The target was a bacterial SnoaL-like domain-containing protein.

Target sequence: MDGTHEGIVQAFRSRGFRPVYETSAITILTHPDHPGVEVRVGTVYVVIERDGREIYRIHHDRFDMAEALRRLGDPTTSPSSGTAESGEYT

Starting antibody Fv, numbered sequentially along each chain: VH: EVQLVESGGGLVQPGGSLRLSCAASGFSITDYNIHWVRQAPGKGLEWVASINAKSGSTYYADSVKGRFTISADTSKNTAYLQMNSLRAEDTAVYYCARLGFLGDIIIGFDYWGQGTLVTVSS VL: DIQMTQSPSSLSASVGDRVTITCRASQSVSNDLAWYQQKPGKAPKLLIYSASSLQSGVPSRFSGSRSGTDFTLTISSLQPEDFATYYCQQLSFLRSPQFTFGQGTKVEIK

In silico complex, binder last:
């Protein structure tokens, strides 16, 4: 596993995310203050899901922790909306 | 050729112990998590335990926590399931399986062994 | 914990029939769902991953779909070799891995 994957995982851990499962290539993290959120750090992409819906997918090379945190706080990505639209990649 | 071979099953009395082995070939167990899945006679599949042999991280179903220990010996490319305090409800065929993945996708168990029977009976 | 409710428990069908099997998750599992086929005395065989992706070497008559927490395995034209038991499995993570299987669906000859 390269240092980019480990660096991204550490960025999430420093913000209180905890690993809940690991493979040789994938780390899955959750946070008690973000119920229903799963962060998946793969070999190429960081993927964030809320309540089983993808809300952020970014290549490791373009990953930005501030953007990830903003997406986690963005109410337009909330599943409580009557319109089921994702904000990923738009 | 990817292959997994279980061994170590047998007849044991309640409260007894057994150690199962899962010998892998065609891939390194440091590259793929190894799992144990069991199936009681005439029943469905039940996940038991998982190990990441590279990091040493282990994961257990609630039904076996504190009684079973999954481990790995990377020099032998082999995973183990130490089963202690065995009960009648632990009677099952025990399969080992590899967790497949593609990028950020966890595929599921793409290769399985043939299974080894554990019978817990007084 | 996530419960996987699989239905029906068994079904009888003829060669050539369209067969559907459903699996319902008690809460969202995203697309993290696999389908397996198991024949008597054999280990399970992976058919479908990510809810709808066909595993290599699996005939195209098998397909999977998702609608919310409802997942469906379809066999478009049942063949003699398809009489088996089928399991779904959720692969999502919340507080800890669960890797929960449905209870199985036995497909029998009519």

All structures and binding outcomes described here were computed predictions, not measurements.

The first candidate carried heavy G103L, a change that would probably improve binding. In CDR-H3, Gly103 had only grazed target Ile26, Gly42 and Thr43. Leucine kept those light contacts and extended them to Val44. Nearby, heavy Asp104 gained a salt bridge to target Arg40, and heavy Ile106 settled against target Ile28. Since leucine itself touched so little, it may have helped by restricting a flexible loop and positioning its neighbours. This candidate became the template, the design on which further changes were made.

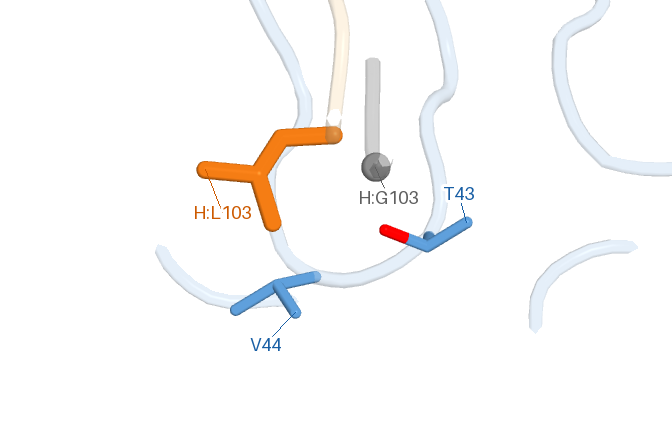
Heavy G103L beside target Thr43 and Val44, with the old side chain gray, the new one orange and target residues blue. Throughout, dashed lines are the polar contacts of just the one model drawn; some don't hold up in repeat predictions, and the text doesn't count them.

For heavy S57N, the bottom line was essentially unaffected predicted binding. Ser57 in CDR-H2 had both hydrogen-bonded to target Glu22 and rested against it, and asparagine retained the hydrogen bond. Elsewhere, light Ser30 gained a bond to the backbone of target Gly52, while the Asp104 salt bridge to target Arg40 was lost. Either small polar residue seemed an adequate partner for the glutamate, and the template stayed as it was.

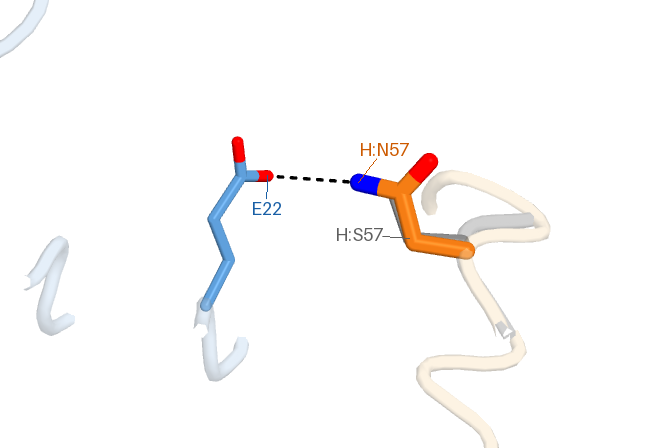
Heavy S57N next to target Glu22.

Evaluation of light F99L suggested much poorer binding. Phe99 in CDR-L3 had lain against target Tyr21, whereas leucine made no lasting contact with the target. The antibody shifted, heavy Ser50 lost its hydrogen bond to Tyr21, and heavy Asp104 left target Arg40 and Val47 for Gly42 and Thr43. Leucine is hydrophobic too, but it apparently lacked the reach and flat face needed to support the tyrosine ring. The change was discarded.

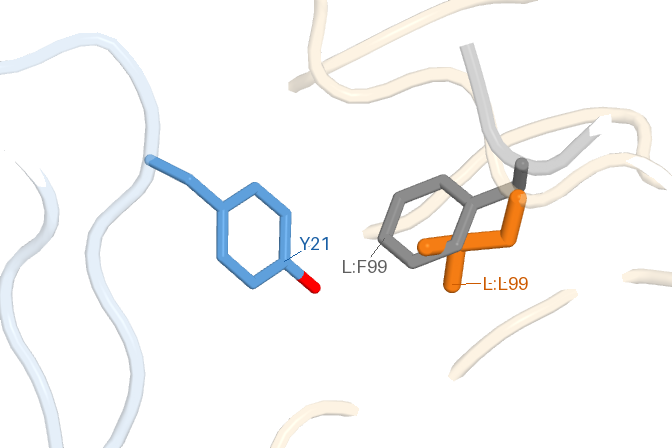
Light F99L and target Tyr21.

The next candidate combined heavy F101Y, heavy D104G and light S92N, and its predicted binding was far weaker than the template's. No reliable bound arrangement emerged. In the template, heavy Phe101 had covered target Thr23, Ala25 and Ile26, heavy Asp104 had paired with target Arg40 and Arg57, and light Ser92 had hydrogen-bonded to target Glu38. Removing a carboxylate from between two arginines was a plausible cause, although the three changes could not be separated. None was kept.

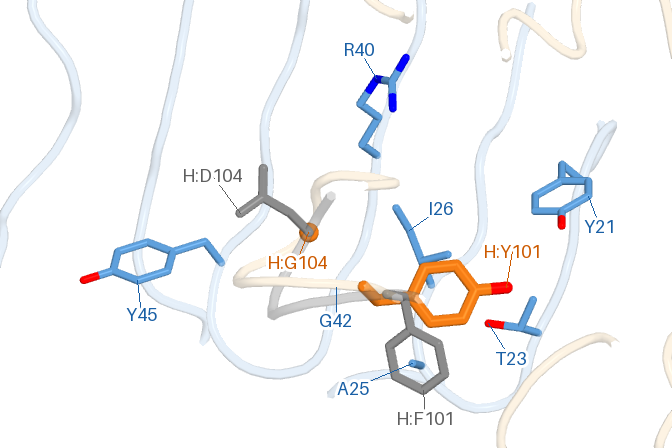
Heavy F101Y and D104G, with target residues including Thr23, Ala25, Ile26 and Arg40.

With heavy I106L and light S96R, the complex was expected to be more stable. The contacts did not explain this. Ile106 in CDR-H3 had packed against target Tyr21 and Ile28, while leucine only brushed Thr23, Ile26 and Ile28. At position 96 of CDR-L3, serine and arginine alike made only glancing contact with target Val20. Neither change could be credited alone, and both passed into the new template.

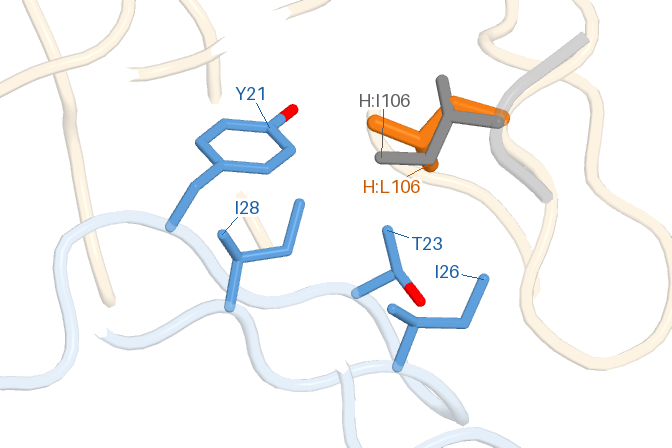
Heavy I106L among target Tyr21, Thr23, Ile26 and Ile28.

Heavy L106F and light R95W were examined together, and modelled binding was about the same. The phenylalanine packed against target Tyr21, Thr23, Ile26 and Ile28, much more fully than leucine had. The tryptophan in CDR-L3, like the arginine before it, merely skimmed target Val20 and Thr30. Light Ser92 gained a hydrogen bond to target Glu38, but heavy Asn52 lost its bond to the target Thr23 backbone and heavy Lys54 left target Ser24. Those losses may have offset the added packing. The template was retained.

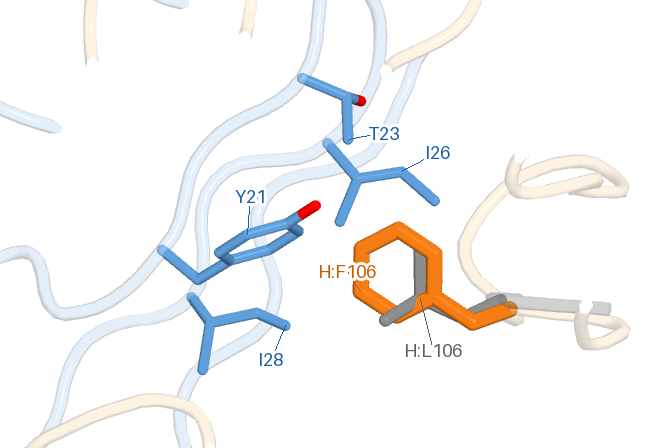
Heavy L106F facing target Tyr21, Thr23, Ile26 and Ile28.

If heavy N33K, heavy Y59H and light F93Y were made together, binding would probably be severely compromised. This candidate could not be placed on the target with confidence. All three original residues had met target Tyr21. Heavy Asn33 in CDR-H1 had hydrogen-bonded to it and to the target Glu22 backbone, heavy Tyr59 had leaned on the ring while bonding to the same backbone, and light Phe93 had packed against target Tyr21 and Ile28. A long, charged lysine seemed ill suited to replace a compact amide there, but any of the changes could have contributed. All were dropped.

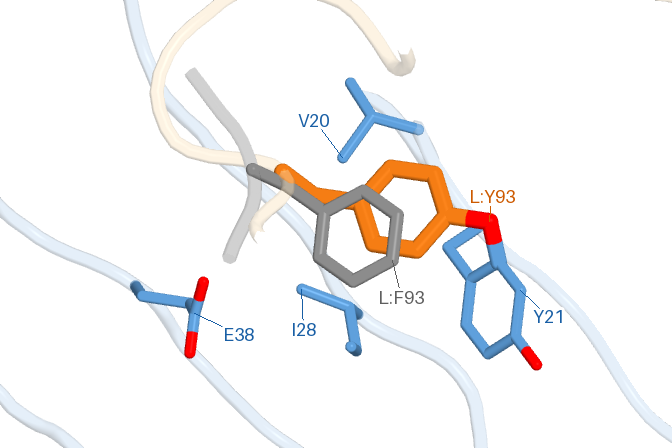
Light F93Y near target Val20, Tyr21, Ile28 and Glu38.

Light F99L was tried again, now on the newer template, and the verdict was far poorer predicted binding. Once more leucine failed to hold the contact that phenylalanine had made with target Tyr21, and heavy Ser50 lost its hydrogen bond to that residue. Seeing this in two backgrounds strengthened the inference that the light-chain ring helped hold the tyrosine where the heavy chain could bond to it. Phe99 stayed.

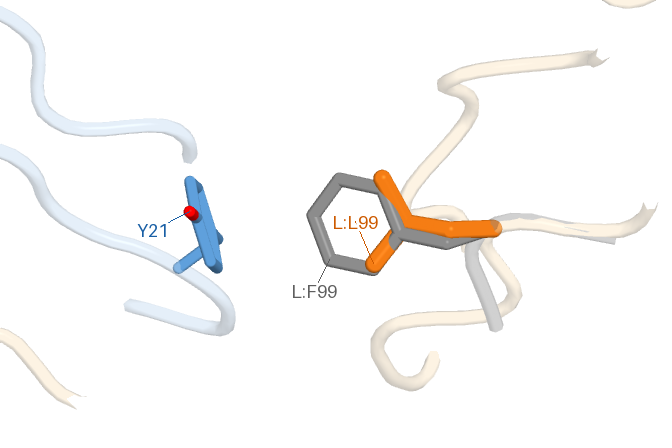
Light F99L beside target Tyr21 in the newer template.

Assessment of light R95G suggested little change in binding. Arginine and glycine were both only marginally in touch with target Val20 and Thr30. Light Leu94 gained packing against target Gly36 and Glu38, and heavy Leu106 against target Ile26, with no clear net benefit. Together with the earlier tryptophan, this implied that the side chain at position 95 mattered little. The change was not adopted.

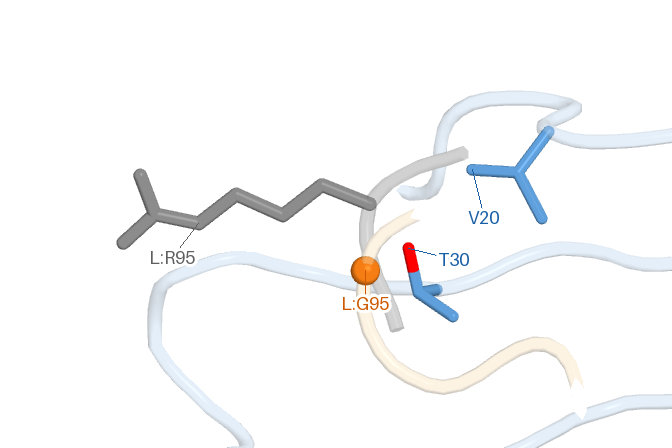
Light R95G near target Val20 and Thr30.

Heavy N33W and light D32E were assessed as a pair, and computed binding fell far below that of the template. The model found no dependable way to seat the antibody. Tryptophan put a bulky ring where heavy Asn33 had fitted against target Tyr21, Glu22 and Thr23. Light Asp32 in CDR-L1 had formed a salt bridge with target Arg40 while lying close to the like charges of Glu38 and Glu49, so a longer acid might have upset that balance. Either change could have been responsible, and both were set aside.

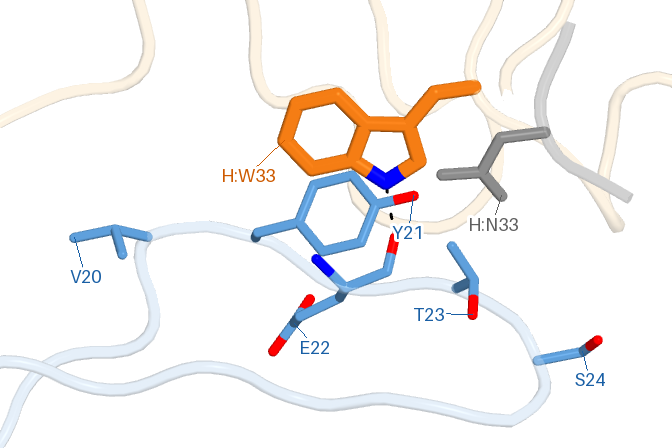
Heavy N33W against the target stretch from Val20 to Ser24.

Once the antibody acquired heavy F101H, light V29T and light L91M, the complex was predicted to be more stable. Histidine kept the phenylalanine's packing against target Ala25 and Ile26 and also reached Thr23. A smaller, more polar ring may have suited this partly polar loop. Light Thr29 just reached target Gly52, where valine had made no regular contact, and neither residue at light position 91 engaged the target. Heavy Leu106 and light Leu94 gained packing, while heavy Asn52 and light Ser28 each lost a hydrogen bond to the target backbone. The gain belonged to the three changes as a group, and they formed the new template.

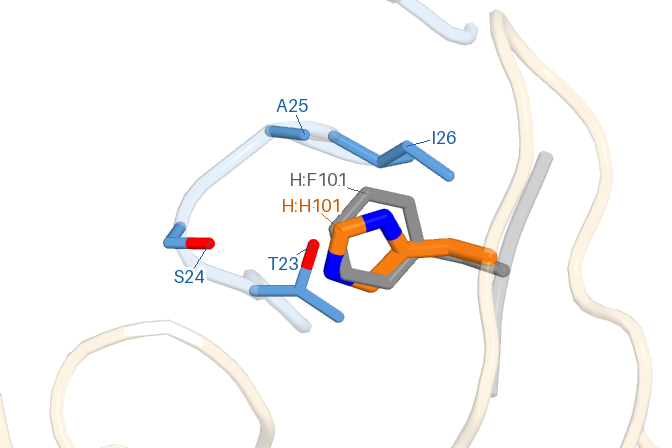
Heavy F101H over target Thr23, Ser24, Ala25 and Ile26.

Heavy Y32N, heavy N33A and light S28G were examined next, and predicted binding was greatly diminished. Alanine could supply neither of the hydrogen bonds of Asn33 and scarcely reached target Tyr21. Heavy Tyr59 also lost its bond to the target Glu22 backbone. The other two changes removed a faint contact with target Ser24 and packing against target Asp51, respectively. The broken polar network was the likeliest explanation, though it was not tested alone. The template stood.

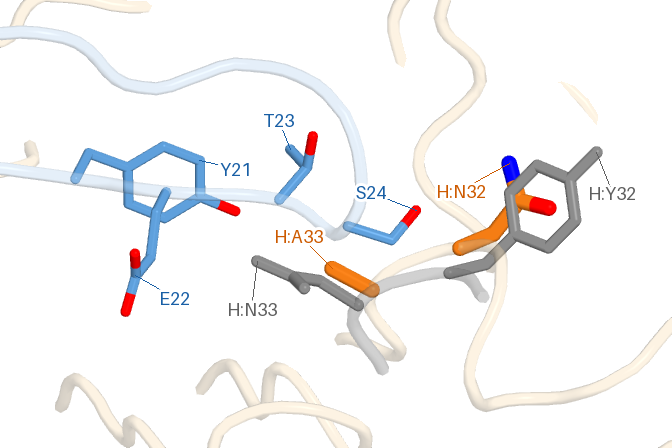
Heavy N33A and Y32N alongside target Tyr21, Glu22, Thr23 and Ser24.

Were heavy N33Y and light L94P introduced, binding would probably be badly impaired. No credible complex was obtained. Tyrosine may have crowded the site where Asn33 bonded to target Tyr21 and Glu22. Proline, replacing a leucine that had rested on target Gly36 and Glu38, may have distorted CDR-L3. Neither was kept. Every replacement of Asn33, larger or smaller, had now fared much worse, though always in the company of other changes.

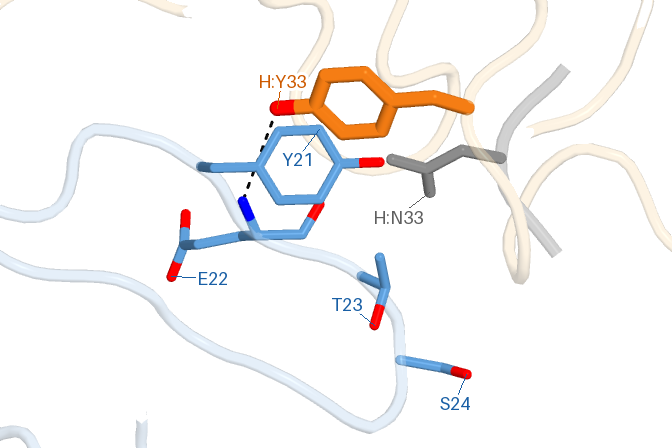
Heavy N33Y at target Tyr21, Glu22, Thr23 and Ser24.

For heavy S57Y with light L94R, the upshot was no appreciable change in predicted binding. Tyrosine packed against target Glu22 in place of the serine's hydrogen bond, and heavy Ser55 also lost its bond to that glutamate. Light Arg94 gave up the leucine's packing on target Gly36 and Glu38 but bonded through its backbone to target Thr30. Both positions appeared able to trade one kind of contact for another, and the template was unchanged.

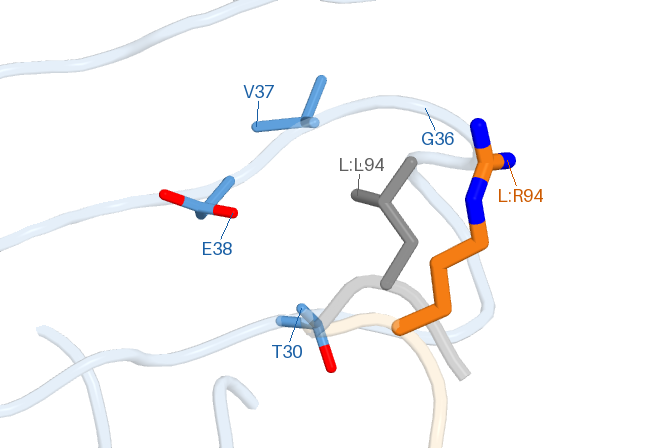
Light L94R near target Thr30, Gly36, Val37 and Glu38.

Modelling heavy L103R with light S28T suggested much the same binding. Arginine packed against target Val44 as leucine had, presumably through its aliphatic stem, and added a backbone-to-backbone hydrogen bond with target Thr43. Light Thr28 lay against target Asp51 just as serine had. Heavy His101 exchanged packing on target Thr23 for a hydrogen bond. Neither change was carried forward.

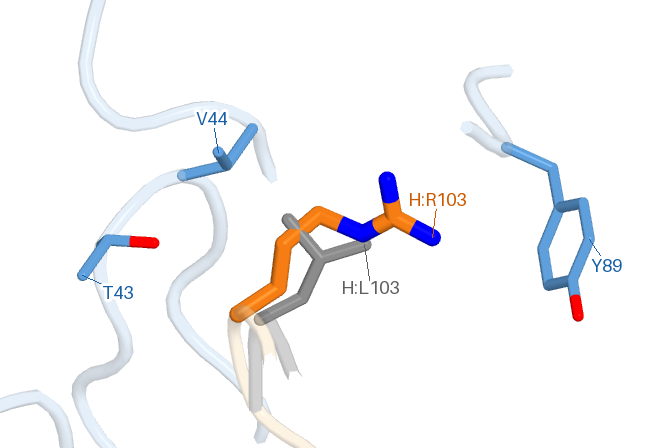
Heavy L103R beside target Thr43 and Val44.

The best design overall therefore carried heavy F101H, G103L and I106L with light V29T, L91M and S96R. Its interface was modelled with confidence, and it was predicted to bind far better than the starting antibody.

Final sequences: VH: EVQLVESGGGLVQPGGSLRLSCAASGFSITDYNIHWVRQAPGKGLEWVASINAKSGSTYYADSVKGRFTISADTSKNTAYLQMNSLRAEDTAVYYCARLGHLLDILIGFDYWGQGTLVTVSS VL: DIQMTQSPSSLSASVGDRVTITCRASQSTSNDLAWYQQKPGKAPKLLIYSASSLQSGVPSRFSGSRSGTDFTLTISSLQPEDFATYYCQQMSFLRRPQFTFGQGTKVEIK

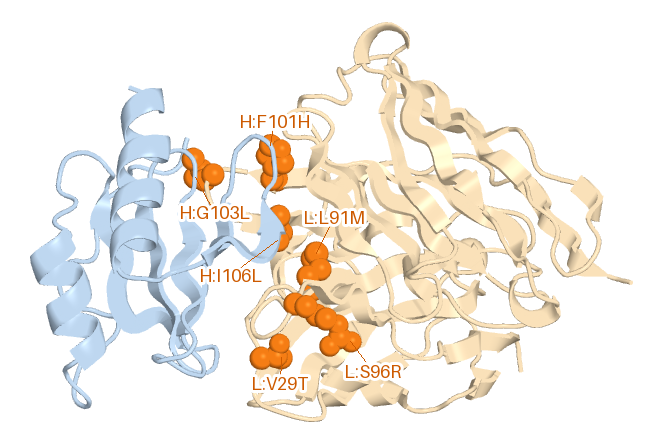
The final complex, with the target pale blue, the antibody pale orange and the side chains that differ from the start shown as orange spheres.

Above all, the predictions favored enclosing target Tyr21, with hydrogen bonds from heavy Asn33, His35 and Ser50 and packing from heavy Tyr59 and Leu99 and light Phe93, Pro97 and Phe99. The evidence was clearest for keeping the aromatic ring at light 99, and it also pointed to a compact amide at heavy 33. Target Arg40 and Arg57 were well served by aspartates at light 32 and heavy 104. In CDR-H3, the favored designs had a ring at 101 over target Thr23, Ala25 and Ile26, leucine or arginine at 103 against target Val44, and a hydrophobic residue at 106 near target Ile26. Heavy 57 and light 95 tolerated varied side chains. The predictions argued against leucine at light 99 and, less directly, against replacing heavy Asn33 or removing the charge of heavy Asp104.